The starting design was an antibody Fv, modelled against a helical face of a gpW family protein from Candidatus Vondammii sp. HM_W22. Every structure and binding outcome described here was predicted by computation, and none was measured.

Target sequence: MDCTTRLAEAKTALHNLQMGESIVNVSYNGRLTTYTPADIDKLSAYISRLGVECDESSTGSGRRGAIMFRG

Starting design: VH: EVQLVQSGAEVKKPGASVKVSCKASGYTFTSYFIYWVRQAPGQGLEWIGEIVTSNGKTNFNEKFKSRATLTVDTSTSTAYLELSSLRSEDTAVYYCARGQLMRYWGQGTLVTVSS VL: DIQMTQSPSSLSASVGDRVTITCKASQNVYNLLAWFQQKPGKAPKGLIYSASRLQSGVPSRFSGSGSGTDFTLTISSLQPEDFATYYCQQNLYLSLTFGQGTKVEIK

Co-folded model of the target and the binder:
Amino acid sequence: MDCTTRLAEAKTALHNLQMGESIVNVSYNGRLTTYTPADIDKLSAYISRLGVECDESSTGSGRRGAIMFRG
Amino acid sequence: EVQLVQSGAEVKKPGASVKVSCKASGYTFTSYFIYWVRQAPGQGLEWIGEIVTSNGKTNFNEKFKSRATLTVDTSTSTAYLELSSLRSEDTAVYYCARGQLMRYWGQGTLVTVSS
Amino acid sequence: DIQMTQSPSSLSASVGDRVTITCKASQNVYNLLAWFQQKPGKAPKGLIYSASRLQSGVPSRFSGSGSGTDFTLTISSLQPEDFATYYCQQNLYLSLTFGQGTKVEIK
């Protein structure tokens, strides 16, 4: 899953928690991470880090295709 | 270098539609969101929507959701905004911007809606 | 819907002045607050992201602070090229919003 798709998913999940969802799921490395309203700070931090990563990672080796991510 | 080059100014009548293009170069097009923002004369910035360029998923400001369409053509690295049922208050400069941090912006496209 | 309210709406200042602009969010936006500069006839330019981090190439006289709902952009020593309109922006929620802008004019 590419970086921008993951970022869009995470932002949608945060929106759903703010709108009253009891739990939301976010994909990461092919696994689902479950967030609850108690985890909003963690999800917000993830969105912040991922936003910077997505904006920086595509300028690496100059290859078309998948976003390079944590190696 | 990263560039976003937008289509030229448009003059439209109320009720018409307009389609603004944003051609990207200097980077991997499918690696970044494209955001669309407008600015009416003498006014602030107003977000219209965003598109995930790798899969076409969109998210809109509720104000525009019924009238705006965002698309991409990955073969030409071009994003499009189409706004229908134009009104005079849609007169604005329309910008595209790349990425979550919106570091790179197109030059803007003036759309004038007048009778 | 998240409202972003800037203060002041405009200000006049001289070269060398310390300038402070505030931005209030109607609900918690954590640190996902950015600041943009815009000059007439130009596209906006990013200054600050994640509340306090400088965008590449932005002079160190610009700084951002705050978290949650209250945020501040500071220009420590105003330069002639800093006369512009400044916008805060939240990009945490699906409904991205900008503040109404603060115009910084020459005195």
């Amino acid at each position: 899953m590419d970086c921008t798709t993951r970022l869009a998913e995470a932002k949608t999940a945060l929106h759903n928690l703010q709108m009253g969802e009891s739990i939301v799921n976010v994909s990461y490395n092919g696994r689902l991470t479950t967030y609850t309203p108690a985890d909003i700070d963690k999800l917000s931090a993830y969105i912040s880090r991922l936003g910077v990563e997505c904006d920086e990672s595509s300028t690496g080796s100059g290859r078309r295709g998948a976003i390079m991510f944590r190696g | 270098e990263v560039q976003l080059v937008q289509s030229g100014a448009e003059v439209k009548k109320p009720g018409a539609s307009v389609k603004v293009s944003c051609k990207a170069s200097g980077y991997t097009f499918t690696s970044y969101f494209i955001y669309w923002v407008r600015q009416a004369p003498g006014q602030g910035l107003e977000w219209i929507g965003e598109i995930v360029t790798s899969n076409g998923k969109t998210n809109f400001n509720e104000k525009f959701k019924s009238r705006a369409t965002l698309t991409v053509d990955t073969s030409t690295s071009t994003a499009y905004l189409e706004l229908s049922s134009l009104r005079s208050e849609d007169t604005a400069v329309y910008y595209c911007a790349r990425g979550q941090l919106m570091r790179y912006w197109g030059q803007g496209t003036l759309v004038t809606v007048s009778s | 819907d998240i409202q972003m309210t800037q203060s002041p709406s405009s200000l006049s200042a001289s070269v060398g002045d310390r300038v402070t602009i505030t931005c209030k969010a109607s609900q918690n936006v954590y640190n996902l607050l950015a600041w943009f500069q815009q000059k007439p006839g130009k596209a906006p330019k990013g200054l600050i992201y994640s509340a306090s981090r400088l965008q590449s190439g932005v002079p160190s006289r610009f700084s951002g602070s705050g978290s949650g709902t209250d945020f501040t952009l500071t220009i420590s020593s105003l330069q002639p090229e800093d006369f512009a309109t400044y916008y805060c922006q939240q990009n945490l929620y699906l409904s991205l919003t900008f503040g109404q802008g603060t115009k910084v004019e020459i005195k």

Residues are numbered sequentially along each chain, without an antibody numbering scheme, and binder residues are marked VH or VL. VH F33, V52 and S54 covered the target's N-terminal stretch from D2 to A8. In CDR-H3, VH Q100 lay against target L7 and G51, and both it and VH L101 hydrogen-bonded to D55 through their backbones. Target K11 formed a salt bridge with VH E50 and hydrogen bonds with VH Y35, VH Q100 and VL N91. CDR-L1 rested on the helix running through I40 to S48, while CDR-L3 reached K11, L14, H15 and Q18. Each subsequent design was compared with its parent, the best design up to that point.

## Design 1

VL L32->F reduced predicted binding. The leucine had rested against target I47 and S48, whereas the phenylalanine design yielded no reliable pose. A rigid ring may have been too bulky so close to the helix, although no new contacts could be examined.

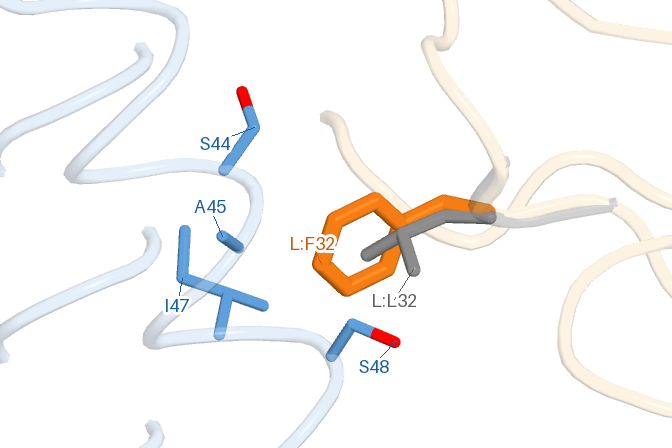
VL L32->F overlaid on the parent's pose near target S44, I47 and S48, with the old side chain in gray, the new one in orange and target residues in blue. Dashes in these pictures mark polar contacts in a single prediction; some don't hold up in repeat predictions, and the text doesn't count them.

## Design 2

With VH Q100->W, predicted binding was essentially unchanged. Tryptophan retained the contacts with target L7 and G51 and the backbone hydrogen bond to D55, but gave up glutamine's bond to K11. The larger nonpolar surface may have offset that loss.

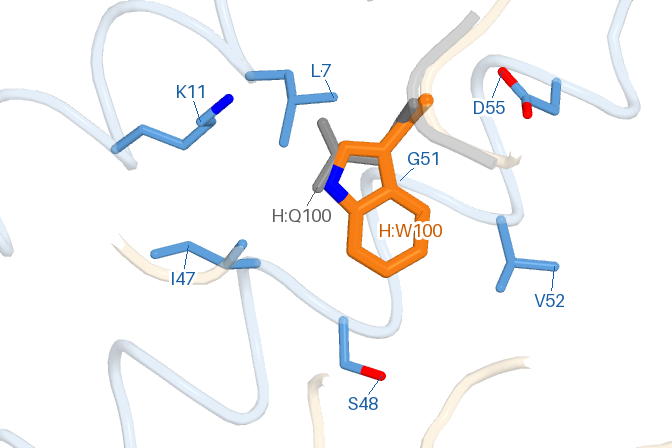
VH Q100->W among target L7, K11, G51 and D55.

## Design 3

VL N31->D was favored by the calculation and became the parent. The asparagine had only grazed target S48, while the aspartate formed a hydrogen bond with it. The two side chains are almost the same size, so the gain plausibly came from the carboxylate being a better acceptor for the serine hydroxyl.

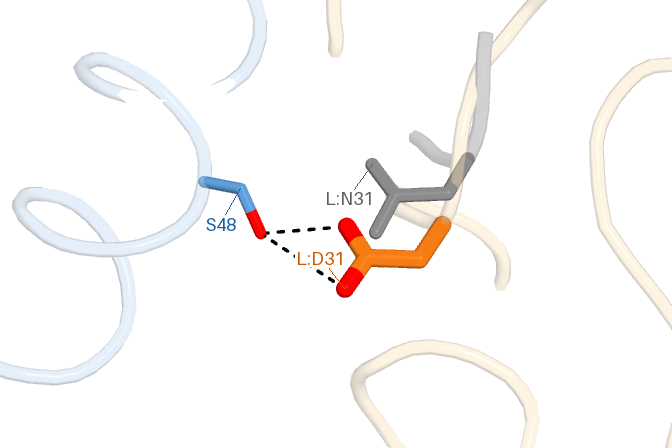
VL N31->D beside target S48.

## Design 4

VH Y32->F + VL L32->I increased predicted affinity, and both edits were carried forward. VH F32 leaned on target D55, as the tyrosine had in the parent, and VL I32 met I47 and S48 just as the leucine had. These unaltered contacts did not explain the gain, and neither edit could be credited alone.

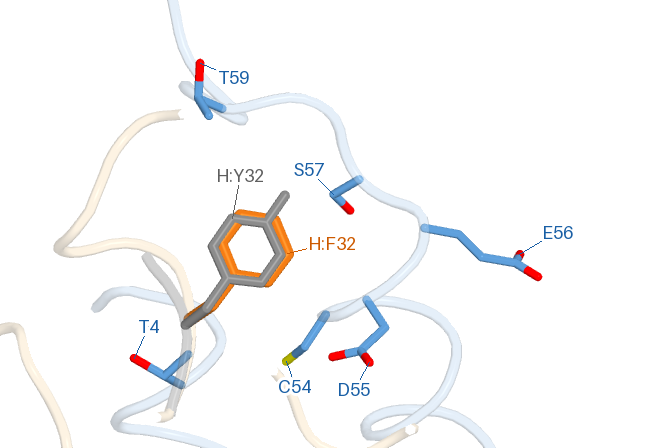
VH Y32->F near target C54, D55, E56 and S57.

## Design 5

VL I32->P + VL Y93->D underperformed badly in silico. In the parent, the isoleucine had contacted target I47 and S48, and the tyrosine had covered L14 and Q18; the new design could not be placed with confidence. Proline may have distorted CDR-L1, and aspartate is a poor partner for a leucine, but the two effects could not be separated.

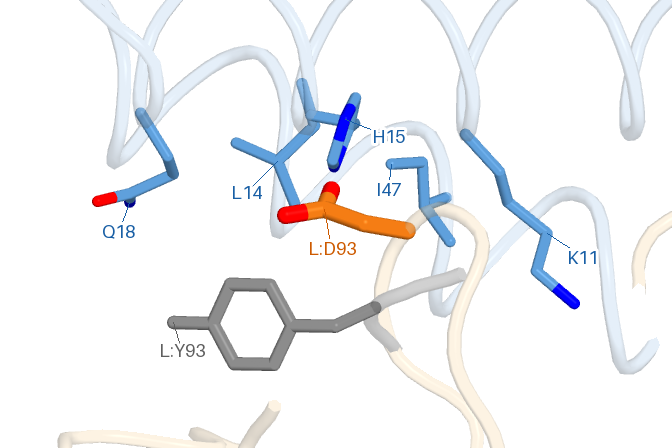
VL Y93->D overlaid on the parent's pose, near target L14, H15 and Q18.

## Design 6

Predicted binding improved with VH Q100->Y, which was retained. Like the earlier tryptophan, tyrosine kept target L7, G51 and the backbone bond to D55 while losing the hydrogen bond to K11. This time, however, K11 gained bonds to the backbones of VL N91 and VL Y93, and VH N55 bonded to target T5, although VL I32 slipped off I47. The smaller ring may have let the neighboring loops settle better than tryptophan did, though the two were tested in different parents.

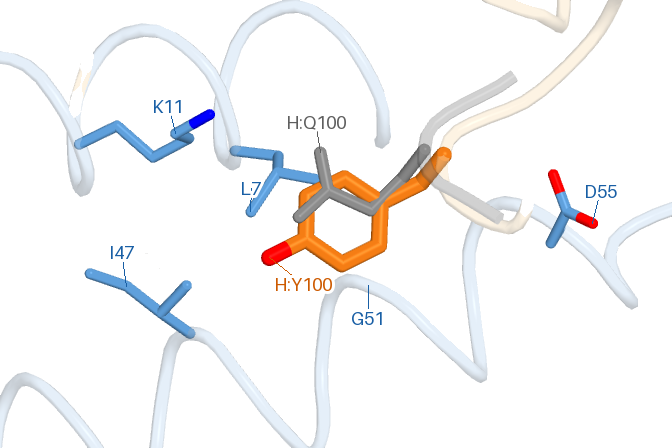
VH Q100->Y with target L7, K11, I47, G51 and D55.

## Design 7

VH F32->H left predicted affinity about level, so phenylalanine stayed. Histidine remained against target D55 and added hydrogen bonds to the backbone of C54 and S57, while VH F33 lost touch with A8. The new bonds brought no net benefit, perhaps because water could satisfy those backbone groups equally well.

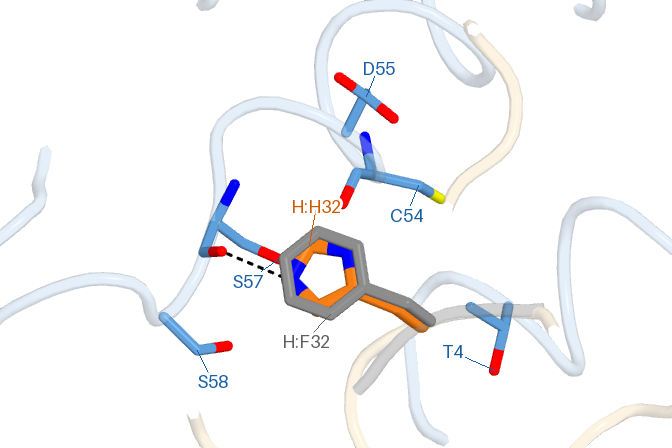
VH F32->H beside target C54, D55 and S57.

## Design 8

The calculation strongly disfavored VH R103->P. The arginine had made no persistent contact with the target, the proline only brushed D55, and VL I32 even regained I47. The contacts therefore offered little explanation. Proline restricts the backbone and removes its amide hydrogen, which may have disturbed the base of CDR-H3.

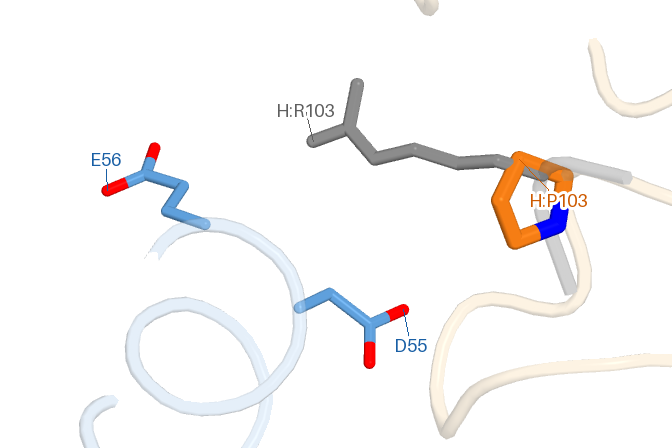
VH R103->P near target D55 and E56.

## Design 9

VH L101->Y outperformed its parent in silico and replaced it. The backbone bond to target D55 survived, while the side-chain contact shifted from D55 to G51. Because glycine has no side chain, it leaves a flat patch on a helix that probably suited the ring. VH Y100 also gained contact with K11, VL I32 with I47 and VL R53 with V52, at the cost of the backbone bond from VL Y93 to K11.

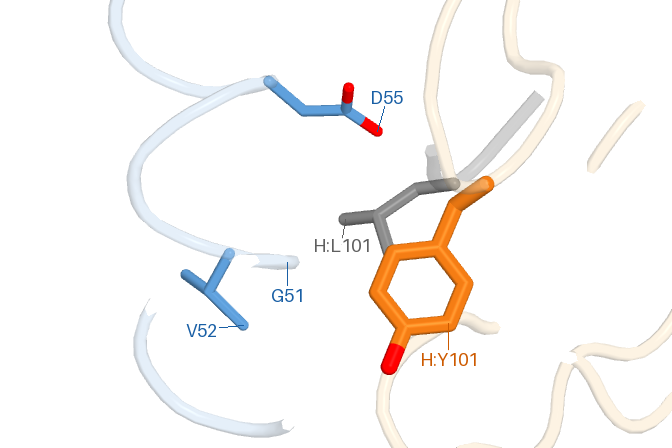
VH L101->Y against target G51, V52 and D55.

## Design 10

VH V52->L made no appreciable difference to predicted binding and was not kept. Leucine extended valine's contact with target T4 to include T5. However, the hydrogen bonds from VH S54 to D2 and VH N55 to T5 disappeared, as did the contact of VL L94 with T12. The added packing and these losses appeared to cancel.

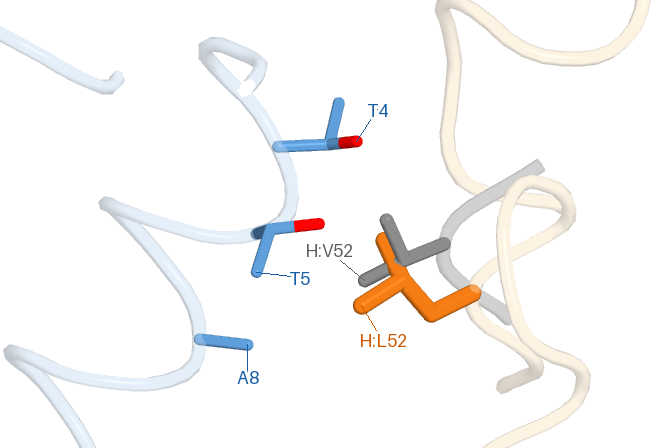
VH V52->L next to target T4, T5 and A8.

## Design 11

Predicted affinity fell sharply with VH R98->T. The arginine had no lasting contact with the target, yet its replacement left the model without a trustworthy pose. An arginine at the start of CDR-H3 often supports the loop's conformation, so an indirect structural effect was plausible, though the contacts could not establish it.

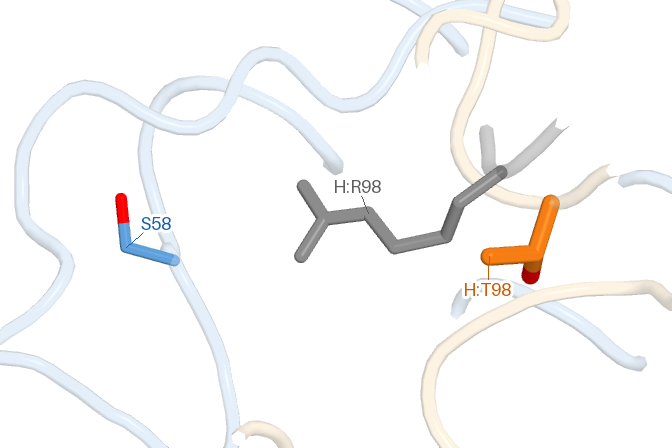
VH R98->T with target S58.

## Design 12

VL I32->F greatly reduced predicted binding. The ring kept target I47 and S48 and added S44; VH Y101 also gained contact with D55, and VL Y93 bonded to Q18. Meanwhile, VL Y49 and VL R53 both lost target V52. Phenylalanine had now been disfavored here in two parents, suggesting that its bulk shifted the VL domain away from a better fit further along the helix.

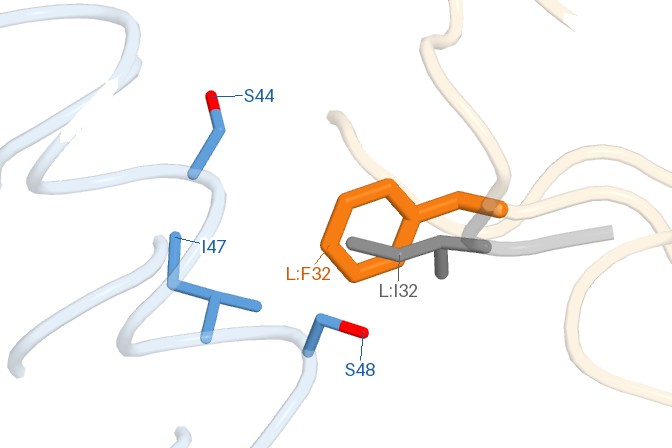
VL I32->F against target S44, I47 and S48.

## Design 13

For VH Y101->F, the calculation showed no clear preference, and tyrosine was kept. Phenylalanine preserved the contact with target G51 and the backbone bond to D55, and also touched V52. This implied that the earlier gain at this position came from the aromatic ring, with little help from the hydroxyl.

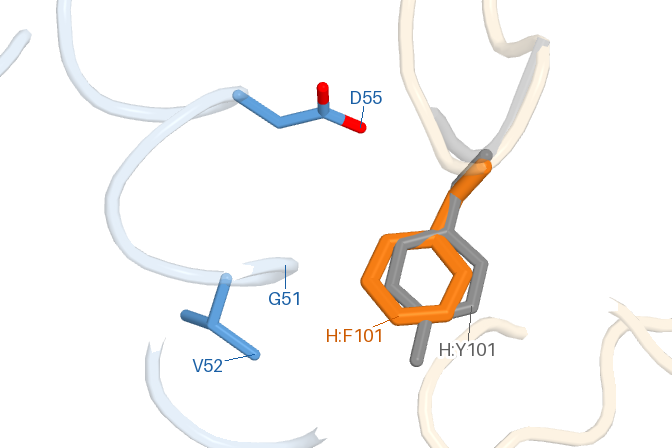
VH Y101->F over target G51, V52 and D55.

## Design 14

VH Y100->F + VL L94->R caused a large decrease in predicted affinity. The Fv adopted a different pose, in which VH F100 lay against target K11 and H15, abandoning L7, G51 and D55. VL R94 left the leucine's site at K11, T12 and H15 for G51, V52 and a salt bridge with D55. Arginine may have been unwelcome beside the positive K11, but neither edit was tested alone.

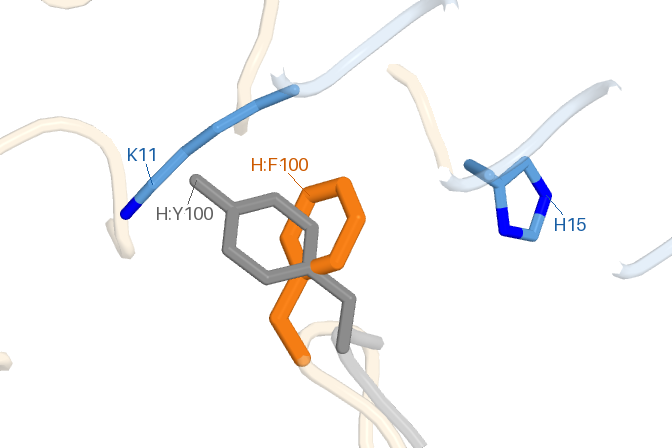
VH Y100->F near target K11 and H15, with the parent overlaid on the new pose.

## Design 15

VH V52->Y underperformed the parent in silico. Tyrosine exchanged valine's contact with target T4 for one with A8. As with leucine, the bonds from VH S54 to D2 and VH N55 to T5 were lost, along with the contact between VL L94 and T12. Leucine had still covered T4 and T5, so tyrosine probably suffered the same disruption without that compensation.

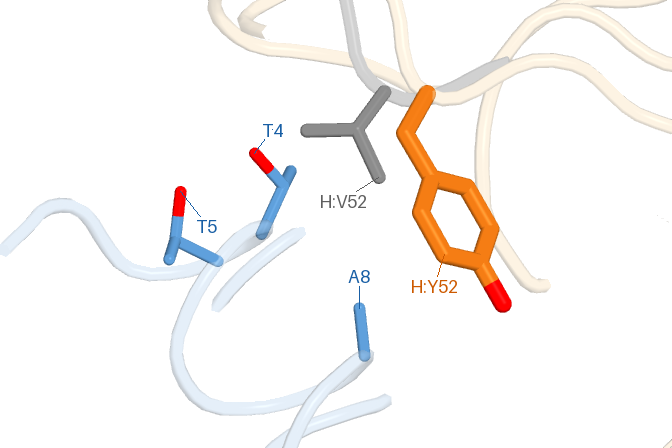
VH V52->Y beside target T4, T5 and A8.

## Design 16

VL Y49->D was heavily disfavored by the calculation. This framework tyrosine had lain against target V52, whereas aspartate made no stable contact. VH Y100 and VH Y101 both lost their backbone bonds to D55, which instead touched VH Y101 and formed a salt bridge with VH R103. Removing the cover from V52 and placing a negative charge near the acidic D55 and E56 probably unsettled this end of the interface.

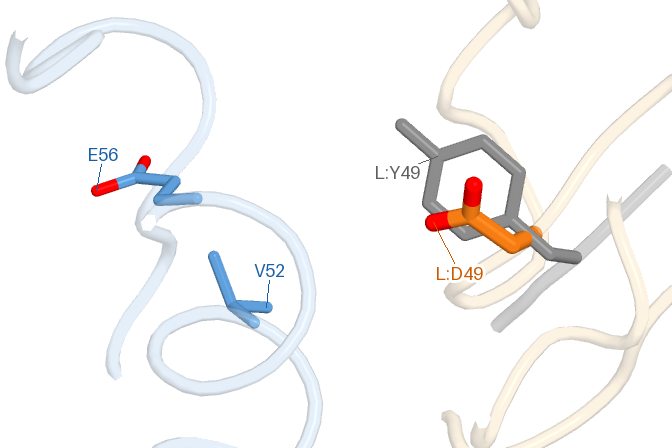
VL Y49->D near target V52 and E56.

## The final design and the target's preferences

Design 9 was the best overall, carrying VH Y32->F + VH Q100->Y + VH L101->Y + VL N31->D + VL L32->I. Its predicted binding was greatly improved over the starting design, and its interface was modelled with confidence.

Final design: VH: EVQLVQSGAEVKKPGASVKVSCKASGYTFTSFFIYWVRQAPGQGLEWIGEIVTSNGKTNFNEKFKSRATLTVDTSTSTAYLELSSLRSEDTAVYYCARGYYMRYWGQGTLVTVSS VL: DIQMTQSPSSLSASVGDRVTITCKASQNVYDILAWFQQKPGKAPKGLIYSASRLQSGVPSRFSGSGSGTDFTLTISSLQPEDFATYYCQQNLYLSLTFGQGTKVEIK

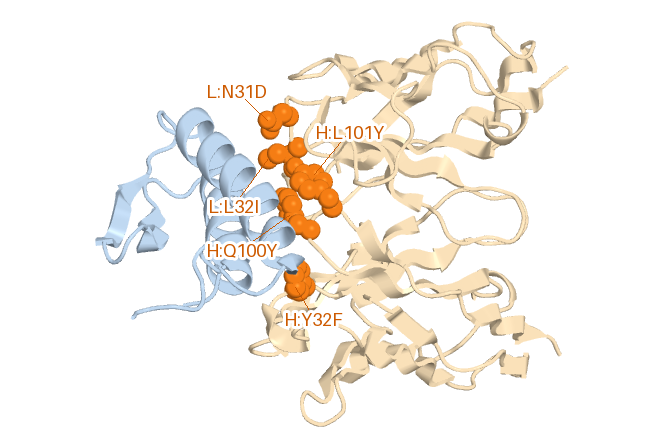
The final complex, with the target in pale blue, the binder in pale orange and side chains differing from the start as orange spheres.

The predictions favored an interface centered on aromatic CDR-H3 residues: tyrosine at VH 100 across target L7, K11 and G51, and tyrosine or phenylalanine at VH 101 over G51, both with backbones bonded to D55. On the same helix as G51, they favored aspartate at VL 31 to pair with S48, an aliphatic side chain at VL 32 against I47, and tyrosine at VL 49 over V52. Valine or leucine at VH 52 suited target T4, and phenylalanine or histidine served equally at VH 32. In CDR-L3, VL N91 bonded to K11 while VL L92, Y93 and L94 covered the surface around L14 and H15, though none was varied alone.

The calculations argued against phenylalanine at VL 32, tyrosine at VH 52 and aspartate at VL 49, and against the paired edits that brought charge into CDR-L3. They also favored keeping VH R98 and VH R103, despite their lack of steady target contact. New salt bridges to D55 did not make up for losing the CDR-H3 backbone bonds, which every favored design preserved.